# Edits to a minibinder against a bacterial endonuclease

Target, a bacterial endonuclease: MNITSSNTIFLKIYRTLLKTFGPQHWWPGETPFEIMVGAILTQNTNWQNVSTAIERIRAANLMNPRKLLTNYRRLPQLIKTSGFYRMKSKYLHAFLHYYTTKYRGSADEMSQKRTHVLRAELLAIPGIGPETADSILLYALNKRIFVVDNYTRRIFSRHNLIDYNSPYDSIQKTIEQNLPASTNLYNEYHALLVRIGKKYCRKNEPLCSTCPLGAMLLRNR

Starting minibinder: MSRRDRRDEREDRRDQRRQDRRNGISPGEERPSSLYDLAYDLLEDSDEPRARRFRAIYARAPPGLTRAERQRWMTRAFAEAAAQ

Predicted complex (target, then binder):
Amino acid sequence: MNITSSNTIFLKIYRTLLKTFGPQHWWPGETPFEIMVGAILTQNTNWQNVSTAIERIRAANLMNPRKLLTNYRRLPQLIKTSGFYRMKSKYLHAFLHYYTTKYRGSADEMSQKRTHVLRAELLAIPGIGPETADSILLYALNKRIFVVDNYTRRIFSRHNLIDYNSPYDSIQKTIEQNLPASTNLYNEYHALLVRIGKKYCRKNEPLCSTCPLGAMLLRNR
Amino acid sequence: MSRRDRRDEREDRRDQRRQDRRNGISPGEERPSSLYDLAYDLLEDSDEPRARRFRAIYARAPPGLTRAERQRWMTRAFAEAAAQ
């Protein structure tokens, strides 16, 4: 446990967002496996609806690791709506092989391994980058690892807390060292950062004058 | 990466560019990147017709749902809204 993280600016931002927007209770997925599939399908984003792809897999009675692996030839058709589906099918197939072979398709078995071991294994799978690996670790397996995305980078860099162009792992380490080591907090923080990034801290023409974090920006000057 | 993989990647990129043009998205423009992004747009702020349909369906949720039941209901409502 990192006791020194209880009074950081990162935690103050979290509390401000939580007070403003309330608990998000955002949905990561119904089962650990569904969360794993969803994380992989969300990569290389577009306007396609990932949720539709998940429902097609579920409607086909294939939301099971071994069944989906056995039916891998159907993946392009099943996930087409998520976009980038030819490559995502290959990525998902590689993941399914890894998950069924090494962990018998069991999230409980996978969860017993240490976070760093699992992360190294996930990053070795074709098409799985750090954000996707960490999404699986946090949301599907409840590992204490912070997920860094473009909202994280944009918001924290605009508040002079990180360098936007720093390596993923450097940003992640900085954030984790400045927060309580809590999977619940990490999950909620991610959702709150997405919310403020979409509504106020937009990529273009941010609405800083009405942003709940706006006053903190002035004080940090 | 195999020859077939490179071709499939090129085709996926071509499809993405075509879809972006159809939807009026410029190269490099930010787009939804996570399930949180998609759910947020549909629940909170978007006037997109799909989001409106989702909110109308979601508003019919039974009271008192557990977290797991709410997640299932939200997923079903999202899929129904996308299908219309």
């Amino acid at each position: 446990m990192n006791i020194t993280s209880s009074n950081t600016i990162f935690l103050k931002i979290y509390r401000t967002l939580l007070k403003t927007f309330g608990p998000q209770h955002w949905w990561p997925g119904e089962t650990p496996f569904e969360i794993m599939v969803g994380a992989i399908l969300t990569q290389n984003t577009n306007w396609q609806n990932v949720s539709t792809a998940i429902e097609r897999i579920r409607a086909a009675n294939l939301m099971n690791p071994r069944k989906l692996l056995t039916n891998y030839r159907r993946l392009p058709q099943l996930i087409k709506t998520s976009g980038f589906y030819r490559m995502k099918s290959k990525y998902l197939h590689a993941f399914l092989h890894y998950y069924t072979t090494k962990y018998r398709g069991s999230a409980d078995e996978m969860s017993q391994k240490r976070t760093h071991v699992l992360r190294a294994e996930l990053l070795a799978i074709p098409g799985i980058g750090p954000e996707t690996a960490d999404s699986i670790l946090l949301y599907a397996l409840n590992k204490r690892i912070f997920v860094v995305d473009n909202y994280t980078r944009r918001i924290f860099s605009r508040h002079n807390l990180i360098d936007y162009n720093s390596p993923y792992d450097s940003i992640q380490k900085t954030i984790e060292q400045n927060l309580p080591a809590s999977t619940n907090l990490y999950n909620e923080y991610h959702a709150l950062l997405v919310r403020i990034g979409k509504k106020y801290c937009r990529k273009n023409e941010p609405l800083c004058s009405t942003c709940p974090l706006g006053a903190m920006l002035l004080r940090n000057r | 990466m195999s020859r077939r993989d490179r071709r499939d990647e090129r085709e996926d990129r071509r499809d993405q560019r075509r879809q972006d043009r159809r939807n009026g998205i410029s190269p490099g423009e930010e787009r939804p990147s996570s399930l949180y992004d998609l759910a947020y747009d549909l629940l909170e702020d978007s006037d997109e017709p799909r989001a409106r349909r989702f909110r109308a369906i979601y508003a019919r949720a039974p009271p008192g749902l557990t977290r797991a039941e709410r997640q299932r209901w939200m997923t079903r409502a999202f899929a129904e809204a996308a299908a219309q």

All structures and effects on binding described here were computed rather than measured.

1. The first mutant combined Arg4Leu, Asp8Gln and Gln16Leu. Their predicted effect on affinity was detrimental, so the starting design remained the current lead. In the binder's first helix, Asp8 had lain against target Arg86 and formed a salt bridge with Lys90, while Arg4 and Gln16 only grazed the target. Neutralizing Asp8 may have been costly, but the edits were not separated and the mutant could not be placed reliably.

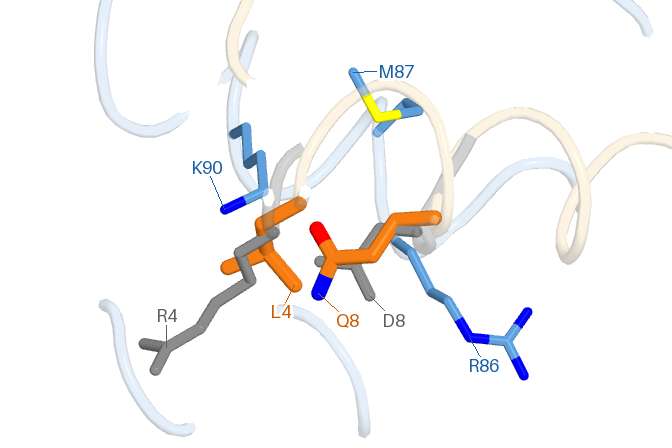
Asp8Gln and Arg4Leu near target Arg86, Met87 and Lys90, with old side chains in gray, new ones in orange and target residues in blue. In every panel, a dashed line is a polar contact in that particular model; the text follows the consensus of the predictions, so the two can differ.

2. Leu38Ala seemed not to matter for predicted binding and was not kept. In the binder's second helix, Leu38 had rested on target Val50, whereas the smaller alanine met Trp47. Binder Gln71 also lost contact with target Trp27. The leucine's bulk appeared dispensable.

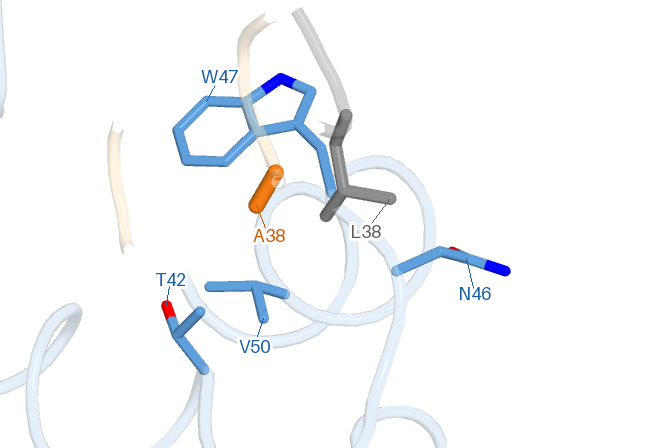
Leu38Ala with target Thr42, Asn46, Trp47 and Val50.

3. Against the current lead, Asp37Ser, Glu44Gln and Gln71Ser together likely tied on modelled binding and were set aside. In the second helix, Asp37 had hydrogen-bonded to target Tyr151 and paired with Lys198, and Glu44 had paired with Arg195. Binder Gln71, in the fourth helix, had touched target Trp27. Removing these acids might have been expected to hurt, and the mutant's uncertain pose left the tie unexplained.

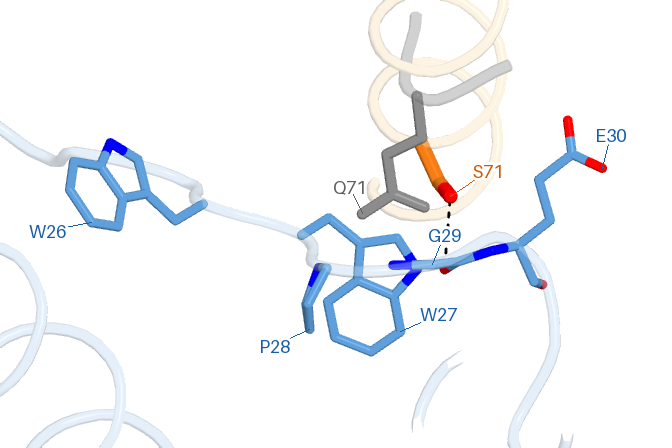
Gln71Ser beside the target loop from Trp26 to Glu30.

4. Introduced together, Asp5Glu, Glu11Asp and Arg31Tyr were a predicted setback for binding and were dropped. Binder Asp5 had formed a salt bridge with target Lys90, Glu11 had lain against Arg86, and Arg31, in a loop, had brushed Thr45. The acid swaps preserved charge but altered reach, which can matter for ion pairing. Without a dependable pose, no single edit could be blamed.

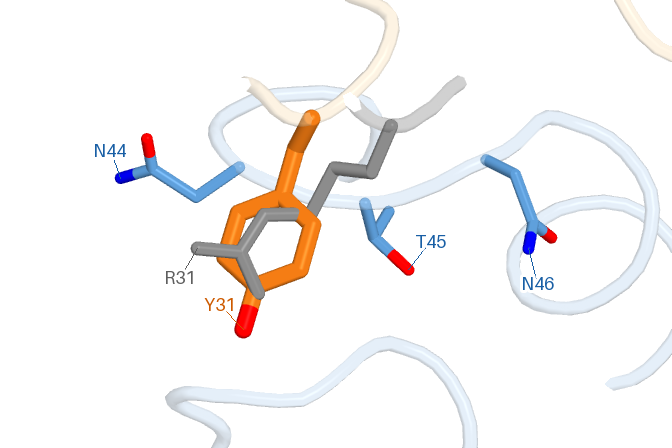
Arg31Tyr near target Asn44, Thr45 and Asn46.

5. Relative to the current lead, Tyr40Leu was predicted to be neutral for binding and was not adopted. The tyrosine, in the second helix, had lain along target Arg195 and Lys198; leucine contacted Val194 and Arg195 instead. Binder Leu43 lost its contact with target Trp26. One nonpolar contact apparently stood in for another.

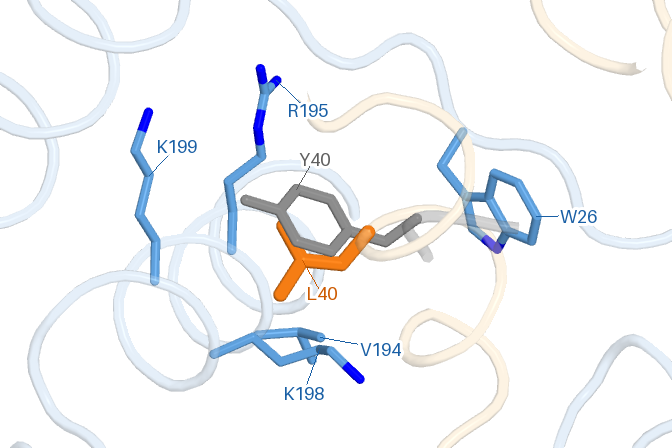
Tyr40Leu with target Trp26, Val194, Arg195, Lys198 and Lys199.

6. For Arg31Lys, no effect on affinity was expected, and the arginine stayed. This binder loop residue had made only marginal contact with target Thr45, and lysine kept its positive charge. A tie was consistent with so mild a change, although the mutant's placement was uncertain.

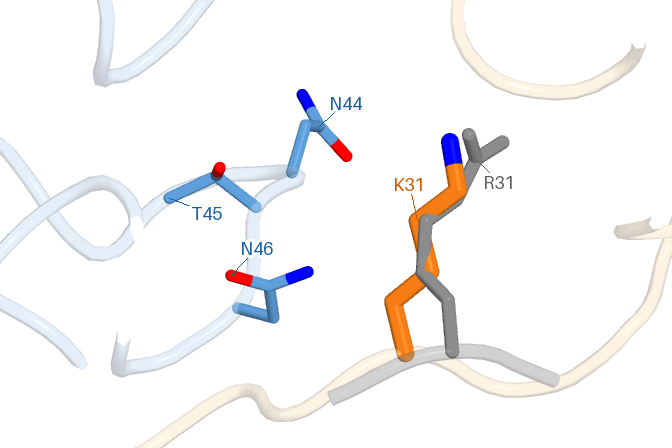
Arg31Lys near target Asn44, Thr45 and Asn46.

7. Leu38Met appeared to make no difference to computed binding and was not retained. A more flexible hydrophobic side chain replaced the leucine on target Val50, but its contacts could not be established. Together with the alanine result, this suggested that binder position 38 tolerated nonpolar residues of varied size.

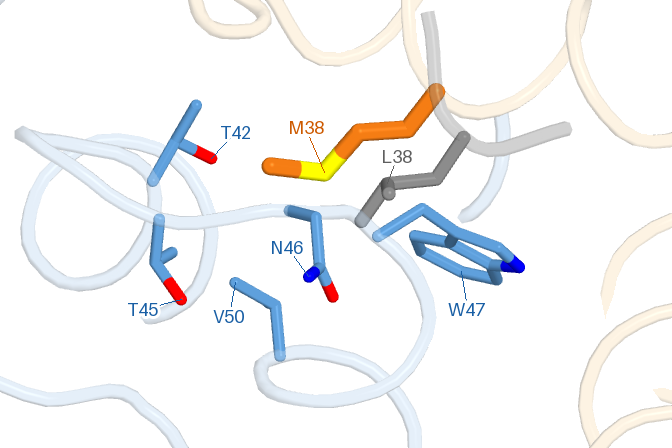
Leu38Met with target Thr42, Thr45, Asn46, Trp47 and Val50.

8. Tyr40Val likely matched the current lead in predicted binding and did not replace it. Valine kept the tyrosine's contacts with target Arg195 and Lys198 and added Val194, while binder Leu38 and Leu43 disengaged from target Val50 and Trp26, respectively. As with leucine, the aromatic ring seemed unnecessary at position 40.

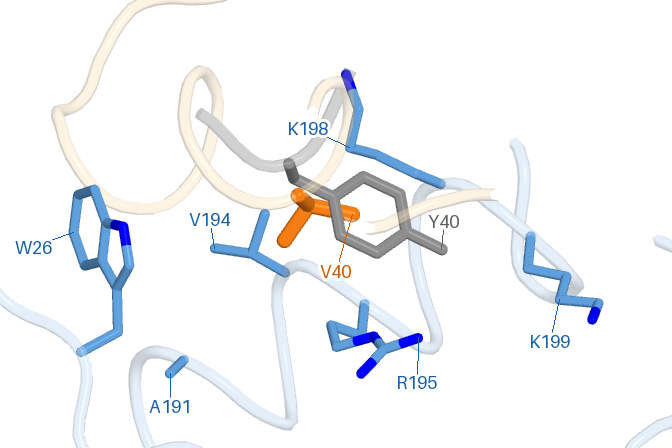
Tyr40Val with target Trp26, Ala191, Val194, Arg195, Lys198 and Lys199.

9. Introduced into the binder's fourth helix, Arg67Gln was a neutral change for predicted binding and was not carried forward. Arginine had only skimmed target Asn187, whereas glutamine settled against Trp27. Binder Leu43 again lost target Trp26, which may have offset the new contact.

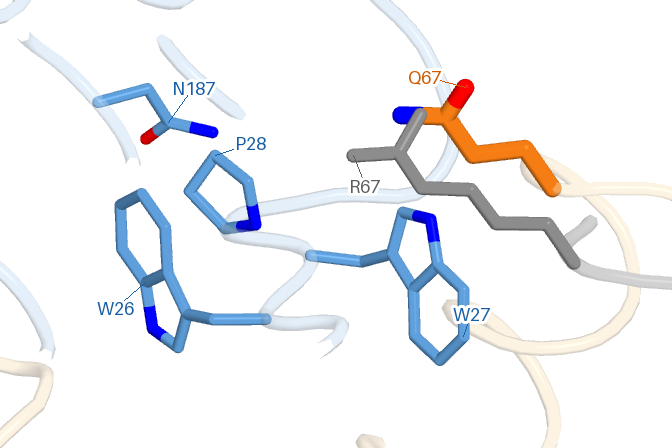
Arg67Gln with target Trp26, Trp27, Pro28 and Asn187.

10. Glu11Arg, Glu30Ser and Ser34Arg were together predicted to be detrimental to binding, so the current lead stood. Binder Glu11 had lain against target Arg86; in the following loop, Glu30 had paired with target Arg154 and Ser34 had grazed Thr42. The edits removed a salt-bridging acid and added positive charge near basic target residues. Poorer charge matching was a plausible cause, but no reliable pose emerged to confirm it.

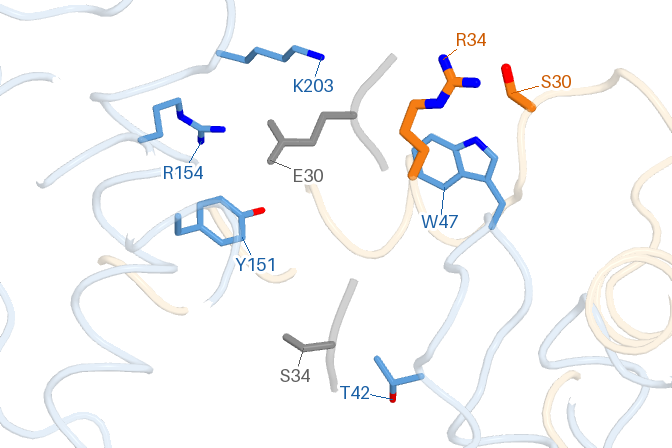
Ser34Arg and Glu30Ser, overlaid on the earlier design's pose, with target Thr42, Trp47, Tyr151, Arg154 and Lys203.

11. The next mutant carried Glu9Arg, Tyr36Leu and Gln71Met. Their predicted effect on affinity was strongly beneficial, and it became the current lead. In the second helix, Tyr36 had contacted target Trp26, Tyr139 and His190 and hydrogen-bonded to Asn187. Leucine gave up that bond but kept the packing and added Pro28 and Ala191, suggesting a better fit to this largely nonpolar pocket. Binder Met71 kept target Trp27 and reached Asn142, while Arg9 rested on Met87 as the glutamate had. The pose also shifted: binder Glu30 gained hydrogen bonds to target Tyr164 and Lys203, and binder Asp41 lost its salt bridge with Lys198. The gain could not be assigned to any one edit.

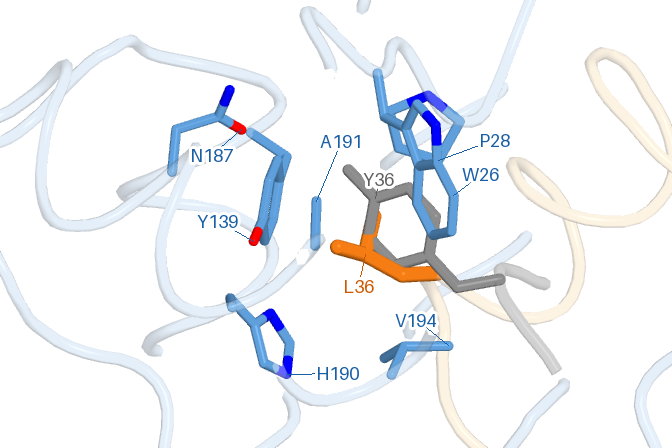
Tyr36Leu among target Trp26, Pro28, Tyr139, Asn187, His190, Ala191 and Val194.

12. Asp5Val, Arg50Ala and Arg53Met together seemed to hurt predicted binding severely and were discarded. Binder Asp5 had paired with target Lys90. In the third helix, Arg50 had formed salt bridges with target Glu30 and Glu34, although both it and Arg53 sat near the like-charged target Arg58. Losing the ion pairs probably outweighed any relief of repulsion, but the pose was unresolved and the edits were not tested singly.

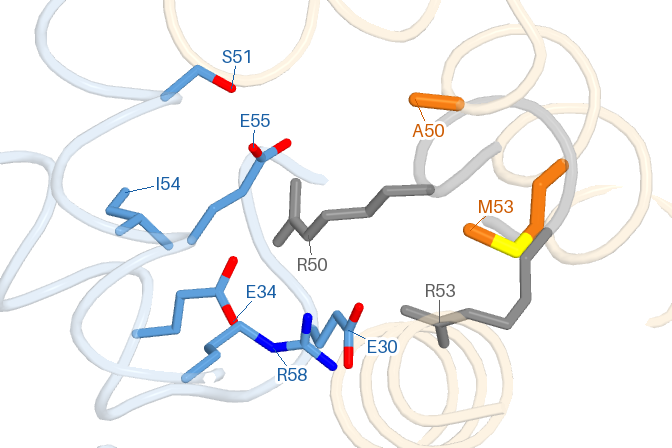
Arg50Ala and Arg53Met, overlaid on the earlier design's pose, with target Glu30, Glu34, Ser51, Ile54, Glu55 and Arg58.

13. Against the current lead, Tyr58Phe likely won on modelled binding and took its place. In the third helix, tyrosine had packed against target His25 and hydrogen-bonded to its backbone; phenylalanine kept only the packing. Elsewhere, binder Glu29 met target Lys203 and binder Asp5 left Met87. The hydroxyl may not have repaid the cost of shedding water, though the contacts alone did not explain the gain.

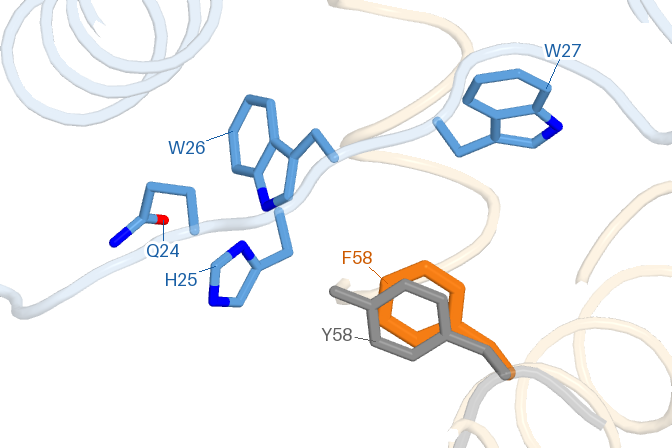
Tyr58Phe with target Gln24, His25, Trp26 and Trp27.

14. Introduced into the second helix, Ala39Phe was a predicted improvement for binding and joined the current lead. Alanine had touched target Trp26 and Pro28, and phenylalanine extended this to Trp27, plausibly covering more of the hydrophobic loop. Binder Tyr40 regained target Arg195 and binder Asp41 recovered its salt bridge with Lys198, while binder Glu29 and Glu30 gave up interactions with target Lys203.

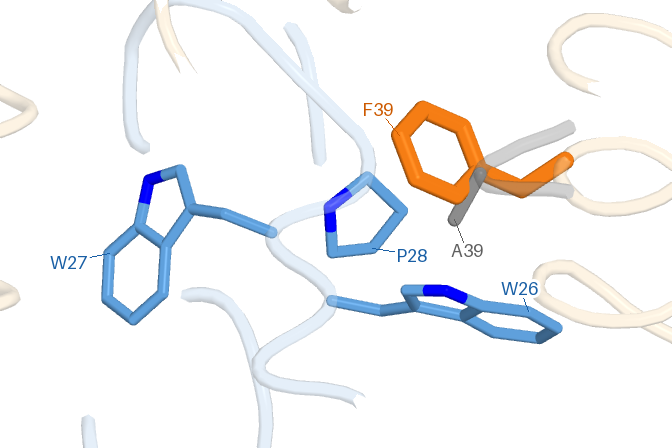
Ala39Phe against target Trp26, Trp27 and Pro28.

15. Relative to the current lead, Ser33Glu, Ser46Asp and Phe78Leu were together predicted to be highly detrimental and were rejected. Binder loop residue Ser33 had hydrogen-bonded to target Asn150. Glutamate kept a backbone bond there and paired with Arg154, but binder Glu30 lost its own bridge to that arginine, so the pairing was merely exchanged. Binder Ser46, also in a loop, had rested on target Trp47, whereas aspartate made no lasting contact. In the fourth helix, Leu78 touched target Glu30 as phenylalanine had. Crowded acids and lost tryptophan packing may have contributed, but neither was isolated.

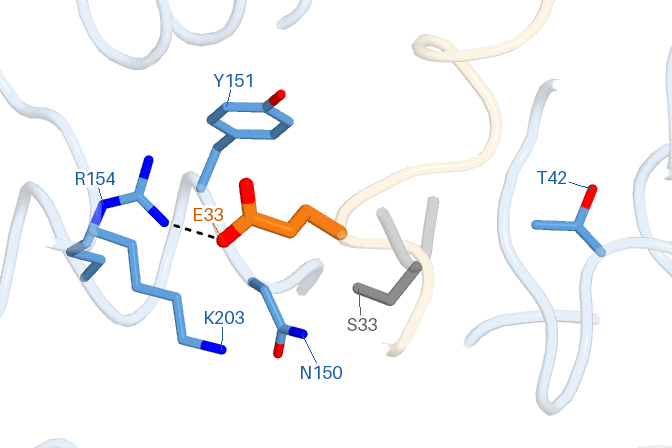
Ser33Glu with target Thr42, Asn150, Tyr151, Arg154 and Lys203.

The best design overall was mutant 14, carrying Glu9Arg, Tyr36Leu, Ala39Phe, Tyr58Phe and Gln71Met. It was predicted to bind far better than the starting design, and its interface was modelled with confidence.

Final sequence: MSRRDRRDRREDRRDQRRQDRRNGISPGEERPSSLLDLFYDLLEDSDEPRARRFRAIFARAPPGLTRAERMRWMTRAFAEAAAQ

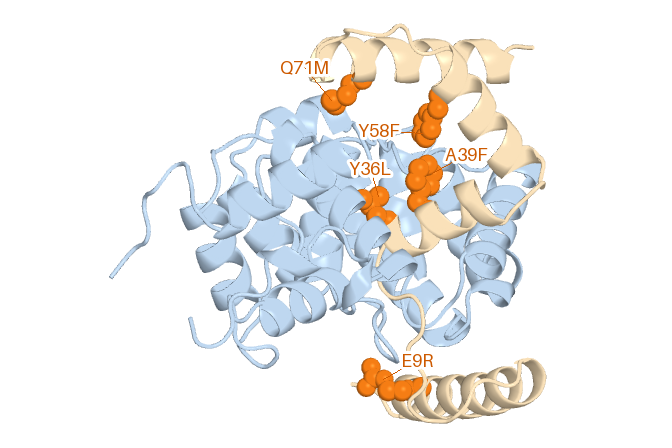
The final complex, with the target in pale blue, the binder in pale orange and side chains that differ from the start as orange spheres.

Overall, the predictions favored nonpolar coverage of the target's Trp26–Trp27–Pro28 loop and the adjoining Tyr139, His190 and Ala191. Phenylalanine at binder positions 39 and 58 had the clearest support, each having helped alone. Leu36 and Met71 suited the same region but were tested only jointly, with Arg9. Binder positions 38 and 40 accepted several nonpolar side chains without gain.

Around this core, the models favored complementary charges: binder Asp5, Asp8, Asp12 and Asp15 facing target Arg86 and Lys90, binder Glu30 facing Arg154, and binder Arg50 facing the acidic patch around target Glu34. Binder Asp37 and Glu44 also formed salt bridges but seemed more replaceable. The changes to avoid, all inferred from combined edits, were removing the charges at binder positions 5, 8, 30 and 50, adding arginines near basic target residues at 11 and 34, and placing acids at 33 and 46.